Engineer: The target is the DNA-protecting protein DprA from Desulfobacteraceae: MVPCPDTYLPWFLLTELPGLSPRVIKNLIQHFKTPEAILTASKTQLLSVPDISSRSIKSLLGHKGFESSAEKRLIQAQESGYRVVVLTEPEYPALLKEIPDPPALLFYDGTFDINAPCISIVGSRNATRYGIDTAYYLAQRLTAFGFTIVSGMALGIDTAAHKGALENKTGQTLAVLGSGLDHIYPRHNRPLYCRIRKQGAVISEFFPDTAPLPGNFPRRNRIIAGLSCGTVVVEAAQKSGSLITARLAGEYNREVFAVPGSIKSSKSRGTHHLIKQGAHLIENEMDIIDELSQFVHAAYETPSFEPTKNKPTMDKIQTMVYKHLDLYPEHIDHITASSGLTSAQVSAALLDLELSGLIVRHPGNKFSILEE

The starting minibinder is: MMSEEDFARLLDRYEERKRRVGDNISLRSYTQLRVFYSVFANAVDGIEDPALRERARRAIASVADMIEAYLRR

Computed backbone of the complex, before any changes:
């Protein structure tokens, strides 16, 4: 496997263009499918992209002015020896891909098993012994069930979570940095960095030489939340960055877990606030596993749980299929023949109508309209 | 590590989910299937009850098939 192939140059170019945020790049990829198509698009084609700014269009049309810079960045990445994965590759983490603003590029130092479910463990940099012991324990226990532990390699809870995960020799942990991978921050965690890259990976959306600027840490938190099916906050004061991570996890429709503590501890104010907002109070790893395995109510799983049962709008194909249904069940082949549509059109329309609650599927590939 | 009672409870939950939801999966259902797979695959060798182990092996295969089908879409 080539760590950073030359074919990634268009991705590096997109990230060099001013005004192209990760959200804008995701929207452009959804529309054009490839960076090459984005970079060759006409002004008219770019104007067809929803919510694209004039600044983004100007930047894309002027991309040739940034090719030299993008080539230098690609060479820097290749010489670093770090692995690079791009948004559209199968090796890109599936849950992270689904956040509104996924990084277009990720830099890795180490190995990453994309098949293992991830749990983030975050919290105070100045944690109590209770917080450190709890984070370590939860991380260690969760790795026994094959979860990858995600954190930010900060002091305190992050460090404890990483160390707990590393205690299990088959465990894996990911550290997400607010800097490029050349900058180990805090420097006291250089030994931890070295352990993590041997039993997981250290990852960053930033180019290798990017300094640990304060504004990058809140930005990094979206990756911690976005990688994981759930986020555990062990201890948090009111100003803790871990509360930002928890809020993002909630916005991404991921689970939020909080460890309780003493009402007299300032380190428990943040976690208690999260619990009052609906985060899951947890005491052990089984509480986490139980919530993540919980059967999701059909209404939350399928947005067809609309509050009204009035006659919904139907497209032309759905209308044609619906007109050929009866109160009595009819086989899909008869519906196909009577409607004059293709089997594929009928099958898709019947599925949509069933999900909308307008028709009923019966045994033997038969369908009927609902009585009111 | 995980008690056989807890393991059986999670197996019951997966089997109920499969009965009620079938093979259609959303991103959230996909995440849930990843959790089931990870737990079952990592705990099954520690289960002493042969009937429970056999149920677990069938669940592991079933979950893997659904995950693969989702990723192929």
């Amino acid at each position: 496997m080539v760590p950073c192939p030359d074919t990634y140059l268009p991705w590096f170019l997109l990230t060099e263009l001013p005004g192209l945020s990760p959200r804008v790049i995701k929207n452009l990829i959804q529309h054009f499918k490839t960076p090459e198509a984005i970079l060759t698009a006409s002004k008219t084609q770019l104007l067809s992209v929803p919510d694209i700014s004039s600044r983004s269009i100007k930047s894309l049309l002027g991309h040739k002015g940034f090719e030299s810079s993008a080539e230098k960045r690609l060479i820097q990445a290749q010489e670093s020896g770090y692995r690079v994965v791009v948004l559209t590759e199968p090796e890109y983490p599936a849950l992270l891909k689904e956040i509104p603003d996924p990084p277009a590029l990720l830099f890795y130092d180490g190995t990453f098993d994309i098949n293992a479910p991830c749990i983030s463990i975050v919290g105070s940099r100045n944690a109590t012994r209770y917080g450190i012991d709890t984070a370590y324990y939860l991380a260690q226990r969760l790795t026994a069930f094959g979860f990858t532990i995600v954190s930010g390699m900060a002091l305190g809870i992050d460090t404890a979570a990483h160390k707990g995960a590393l205690e299990n020799k088959t465990g894996q942990t990911l550290a997400v940095l607010g800097s490029g991978l050349d900058h180990i921050y805090p420097r006291h965690n250089r030994p931890l960095y070295c352990r993590i890259r041997k039993q997981g990976a250290v990852i960053s959306e930033f180019f290798p030489d990017t300094a640990p600027l304060p504004g990058n840490f809140p930005r990094r938190n979206r990756i911690i939340a976005g990688l994981s099916c759930g986020t555990v906050v062990v201890e948090a004061a009111q100003k803790s960055g871990s509360l930002i991570t928890a809020r993002l996890a909630g916005e991404y429709n991921r689970e939020v877990f909080a460890v309780p503590g003493s009402i007299k501890s300032s380190k428990s104010r943040g976690t208690h606030h999260l619990i009052k907002q609906g985060a899951h109070l947890i005491e052990n790893e089984m509480d986490i596993i139980d919530e993540l395995s919980q059967f999701v109510h059909a209404a939350y799983e399928t947005p067809s749980f609309e509050p009204t049962k009035n006659k919904p709008t139907m497209d032309k194909i759905q209308t044609m299929v619906y007109k050929h249904l009866d109160l009595y069940p009819e086989h899909i082949d008869h519906i196909t023949a009577s409607s004059g549509l293709t089997s594929a059109q009928v099958s898709a329309a019947l599925l949509d109508l069933e999900l909308s609650g307008l028709i009923v599927r019966h045994p033997g590939n038969k369908f009927s309209i609902l009585e009111e | 590590m995980m008690s056989e009672e807890d393991f059986a409870r999670l197996l019951d939950r997966y089997e109920e989910r499969k009965r009620r939801v079938g093979d259609n999966i959303s991103l959230r259902s996909y995440t849930q299937l990843r959790v089931f797979y990870s737990v079952f695959a990592n705990a099954v060798d520690g289960i002493e009850d042969p009937a429970l182990r056999e149920r677990a092996r069938r669940a592991i295969a079933s979950v893997a098939d659904m995950i693969e089908a989702y990723l192929r879409r």

Analyst: Every structure and binding outcome here is a computed prediction, with no experiment behind it.

Engineer: Does the binder mutation R17L enhance affinity, reduce it, or leave it alone?

Analyst: It is predicted to enhance it greatly, and this becomes the working design. R17, in the binder's first helix, rests against the target's F295, which leucine only grazes. The binder's V21 also loses F295, and its S26 loses a hydrogen bond to the target's E301. An uncharged side chain may suit an aromatic neighbour, but the contacts don't explain the gain.

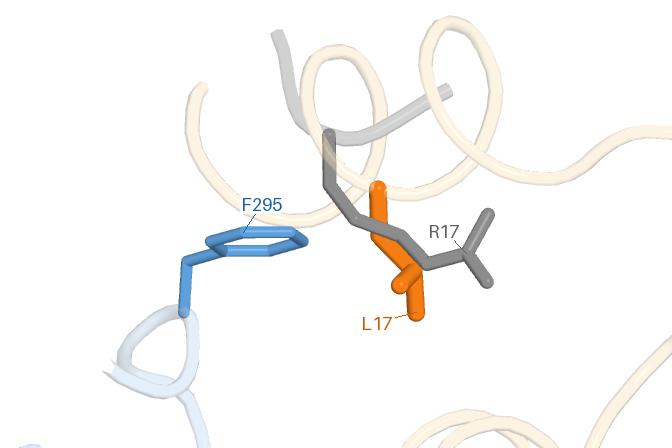
R17L beside the target's F295, with the old side chain gray, the new one orange and the target residue blue. Dashes in these pictures mark polar contacts in a single prediction; the discussion ignores those that don't recur across predictions.

Engineer: If a design with R28L and V39L were built, would it beat the working design?

Analyst: Probably not; it is predicted to fall far short. Both sit in the second helix. R28 has a salt bridge to the target's E255 and touches its V296, while leucine makes no lasting contact. V39 nestles against the target's F145, F147 and I289, and L39 loses F147. Either mutation could be responsible, and neither is kept.

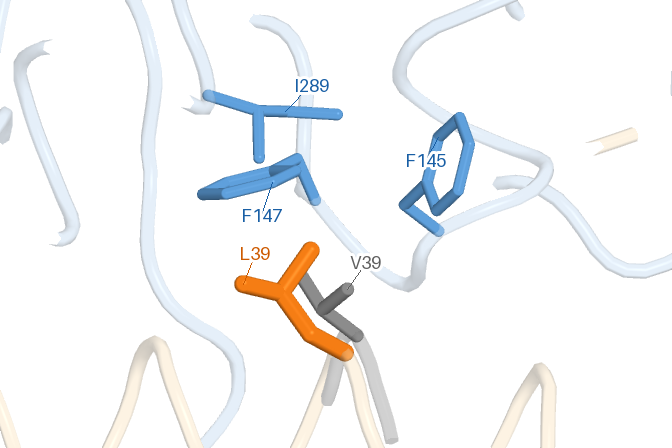
V39L with the target's F145, F147 and I289.

Engineer: Is L27V deleterious to binding?

Analyst: No, it is modelled as neutral, so L27 stays. This second-helix leucine touches the target's L95 and E98, and the shorter valine reaches only E98. The L95 contact appears dispensable.

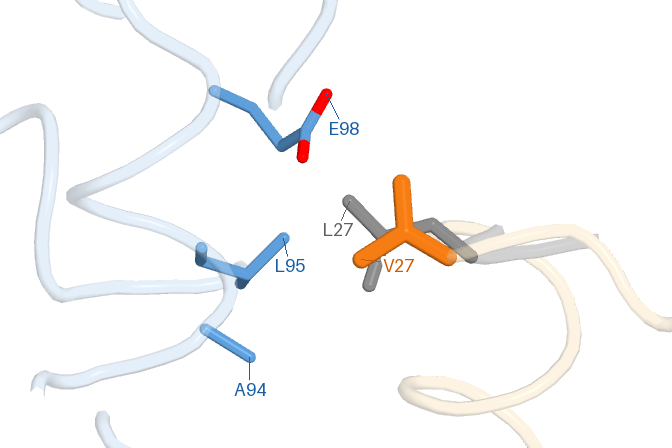
L27V near the target's A94, L95 and E98.

Engineer: I only have budget for designs that improve binding. Does N42Q qualify?

Analyst: It doesn't; predicted binding drops sharply. N42, in the second helix, lies against the target's F145. Glutamine keeps that and adds the target's G146, but the binder's V39 loses the target's I289. The longer side chain may nudge the helix out of its hydrophobic seat.

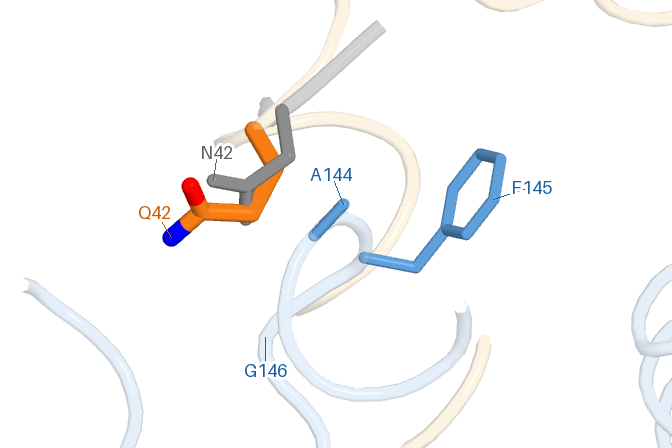
N42Q alongside the target's A144, F145 and G146.

Engineer: Would you expect V39F to loosen the binder's hold?

Analyst: Yes, the modelled hold loosens a great deal. Phenylalanine keeps the target's F145 and I289 but trades F147 for M286. The binder's M2 and L10 also lose their contacts with this patch, suggesting that the ring crowds out its neighbours.

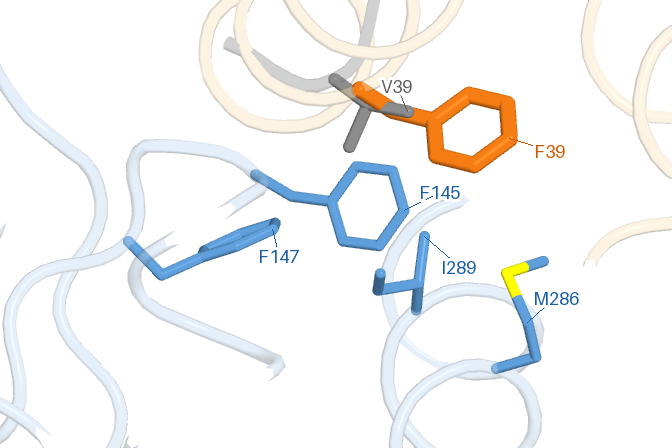
V39F among the target's F145, F147, M286 and I289.

Engineer: How would you classify S3T with V35I: enhancing, reducing or neutral?

Analyst: Neutral in predicted affinity, and neither is carried forward. Position 3, in the binder's opening loop, has no stable contact either way. In the second helix, V35 meets the target's F147 and L292, and isoleucine adds its P117. There seems to be room for a slightly larger hydrophobic residue, without evident benefit.

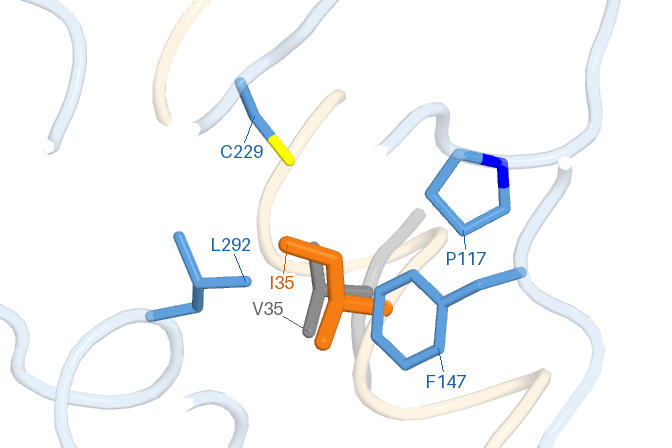
V35I with the target's P117, F147, C229 and L292.

Engineer: Assuming V39Y were made, would it outperform the working design?

Analyst: Probably not; it is expected to do far worse. Valine's fit against the target's F145, F147 and I289 gives way to a complex too uncertain to read contacts from. Leucine, phenylalanine and tyrosine are all larger than valine, so limited space is a plausible common cause, though leucine came with another mutation.

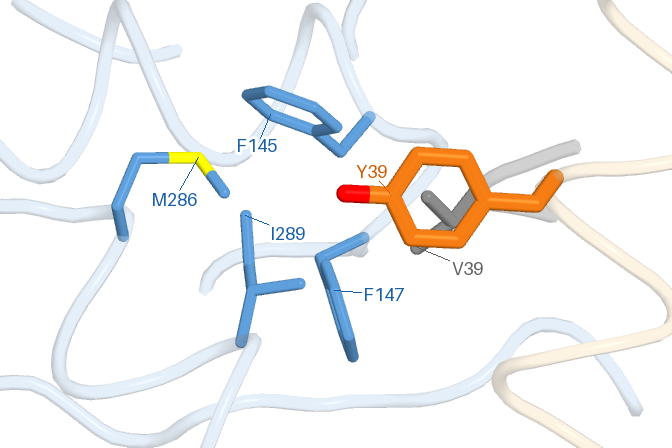
V39Y and the target's F145, F147, M286 and I289.

Engineer: Is the pair E4D and R13N deleterious?

Analyst: No, it is predicted to be advantageous, and both enter the working design. Both are in the first helix, where position 4 has no steady partner before or after. R13 forms a salt bridge and a backbone hydrogen bond with the target's D290. Asparagine gives these up but still touches and hydrogen-bonds to the target's S293, while the binder's A43 gains the target's F145. A compact polar residue may sit more easily here, though this design alone can't separate the mutations.

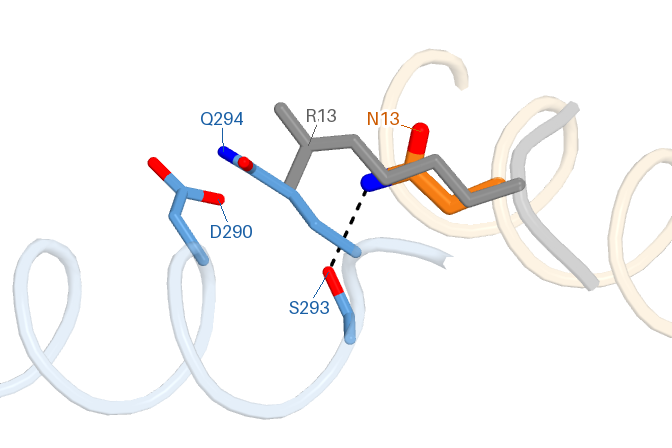
R13N near the target's D290, S293 and Q294.

Engineer: If I pay only for better binding, does A56G make the cut?

Analyst: It does; computed binding goes up, and A56G joins the working design. Neither alanine nor glycine at this third-helix position has a lasting target contact. The binder's R28 regains the target's V296, lost in the previous design. Glycine usually destabilizes helices, so the reason is unclear, and any effect is presumably indirect.

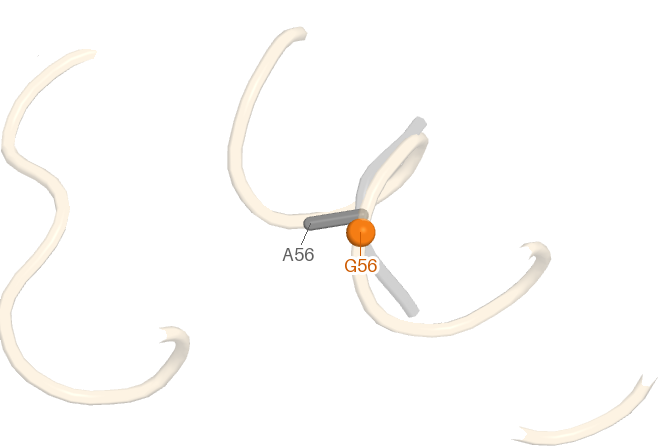
A56G, with no target residue close enough to be drawn.

Engineer: Should S38W loosen the binder's grip?

Analyst: Yes, it is predicted to. S38, in the second helix, sits against the target's P117 and G146. Tryptophan keeps both, spreads over the target's D113, N115 and A116, and hydrogen-bonds to the N115 backbone. Meanwhile the binder's R34 swaps its bond to the N115 side chain for backbone bonds along that loop. The bulky ring may force a poorer arrangement despite touching more.

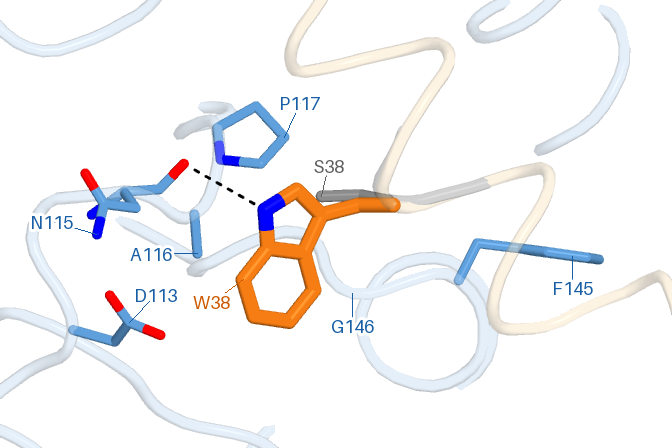
S38W with the target's D113, N115, A116, P117 and G146.

Engineer: Is N13K with Q32L affinity-enhancing, affinity-reducing or neutral?

Analyst: Affinity-reducing, by prediction, so both are left out. Lysine restores the salt bridge to the target's D290 but loses the hydrogen bond to its S293. Q32, in the second helix, hydrogen-bonds to the target's backbone at L292 and Q294. Leucine's side chain cannot, and instead leans on the target's S293 and F295. Lost hydrogen bonding at either position could account for the decline.

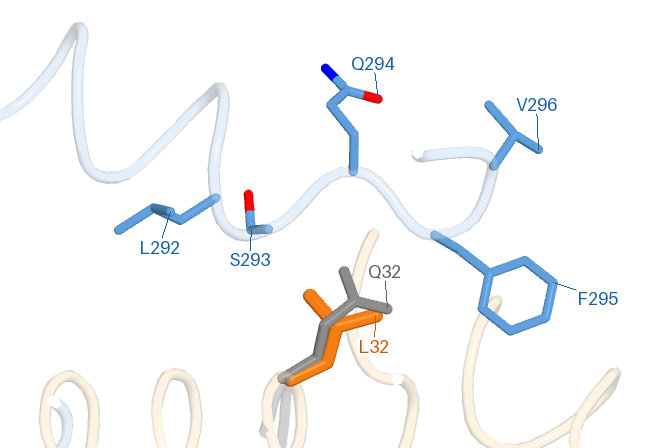
Q32L beside the target's L292, S293, Q294 and F295.

Engineer: Would an R28K design, once built, beat the working design?

Analyst: Probably not; they are expected to be about even, so R28 stays. Arginine now hydrogen-bonds to the backbone of the target's N253 and touches its V296. Lysine retains only V296, which suggests that a long, positively charged side chain is enough.

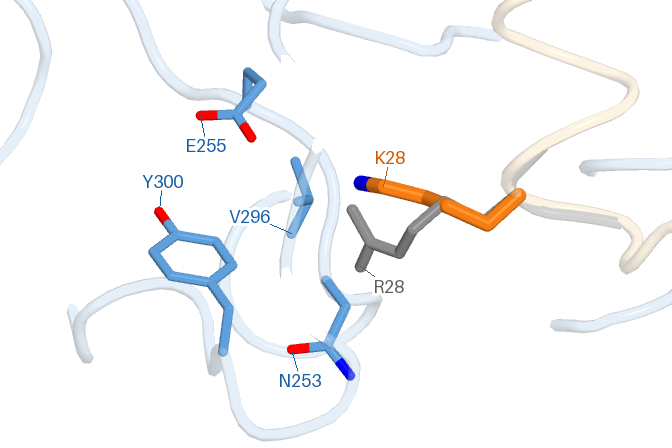
R28K near the target's N253, E255, V296 and Y300.

Engineer: Does Q32R harm binding?

Analyst: Yes, it is modelled as deleterious. Arginine keeps the backbone bond to the target's L292 and gains a salt bridge to its E255, but loses the bond to its Q294. Leucine lacks that bond too, so glutamine's ability to bridge this stretch of backbone may matter more than added charge.

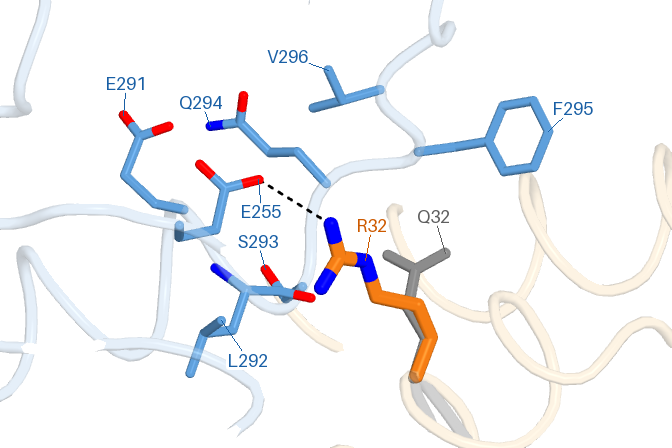
Q32R with the target's E255, L292 and Q294.

Engineer: My budget covers improvements only. Does Q32N with R34N qualify?

Analyst: It doesn't; predicted binding falls steeply. The shorter N32 bonds to the target's backbone at Q294 but no longer at L292. R34, also in the second helix, lies along the target's N115 and hydrogen-bonds to it, whereas N34 merely brushes that residue and nearby P117. The binder's Y30 picks up a bond to N115, apparently without compensating. Both mutations shorten a side chain, and their shares of the loss can't be separated.

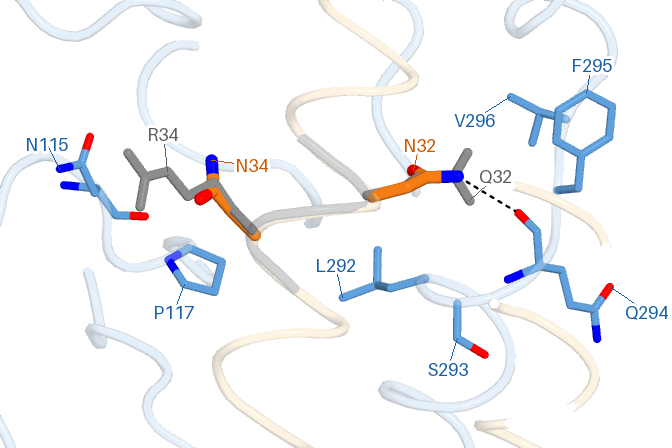
Q32N and R34N with the target's N115, P117, L292 and Q294.

Engineer: Would you expect D4E to weaken the hold?

Analyst: No, the predicted hold is essentially unchanged, and D4 stays. Neither acidic residue engages the target steadily. Because this reverses E4D, it points to R13N as the likely source of that pair's gain.

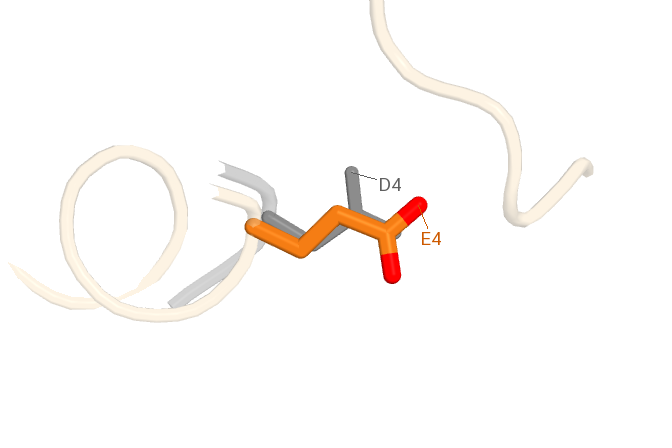
D4E, with no target residue near enough to be shown.

Engineer: Which design comes out best overall?

Analyst: The one carrying E4D, R13N, R17L and A56G. It is predicted to bind far better than the start, and its interface is modelled with confidence. Its sequence is: MMSDEDFARLLDNYEELKRRVGDNISLRSYTQLRVFYSVFANAVDGIEDPALRERGRRAIASVADMIEAYLRR

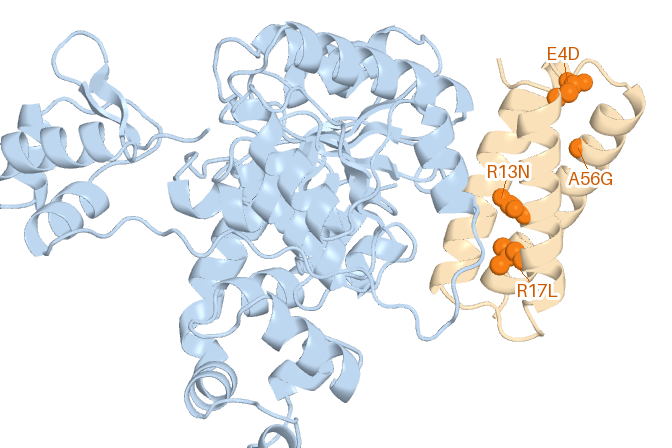
The whole final complex, with the target pale blue, the binder pale orange and the side chains that differ from the start as orange spheres.

Engineer: So what does this target want from a binder?

Analyst: The predictions favor a closely fitted second helix. At binder position 39 they prefer a small hydrophobic valine against the target's F145, F147 and I289, with compact S38 and N42 nearby. They favor glutamine at 32 for bonding to the target's backbone, and possibly arginine at 34 for its N115, though position 34 never changes alone. There is more freedom at binder positions 27 (leucine or valine), 28 (arginine or lysine) and 35 (valine or isoleucine).

On the first helix, they favor uncharged residues over arginine at 13 and 17: asparagine by the target's S293 and leucine by its F295. Glycine at binder position 56 is also preferred, for no clear reason. They argue against enlarging binder residues 38, 39 or 42, and against trading Q32's backbone bonding for a salt bridge.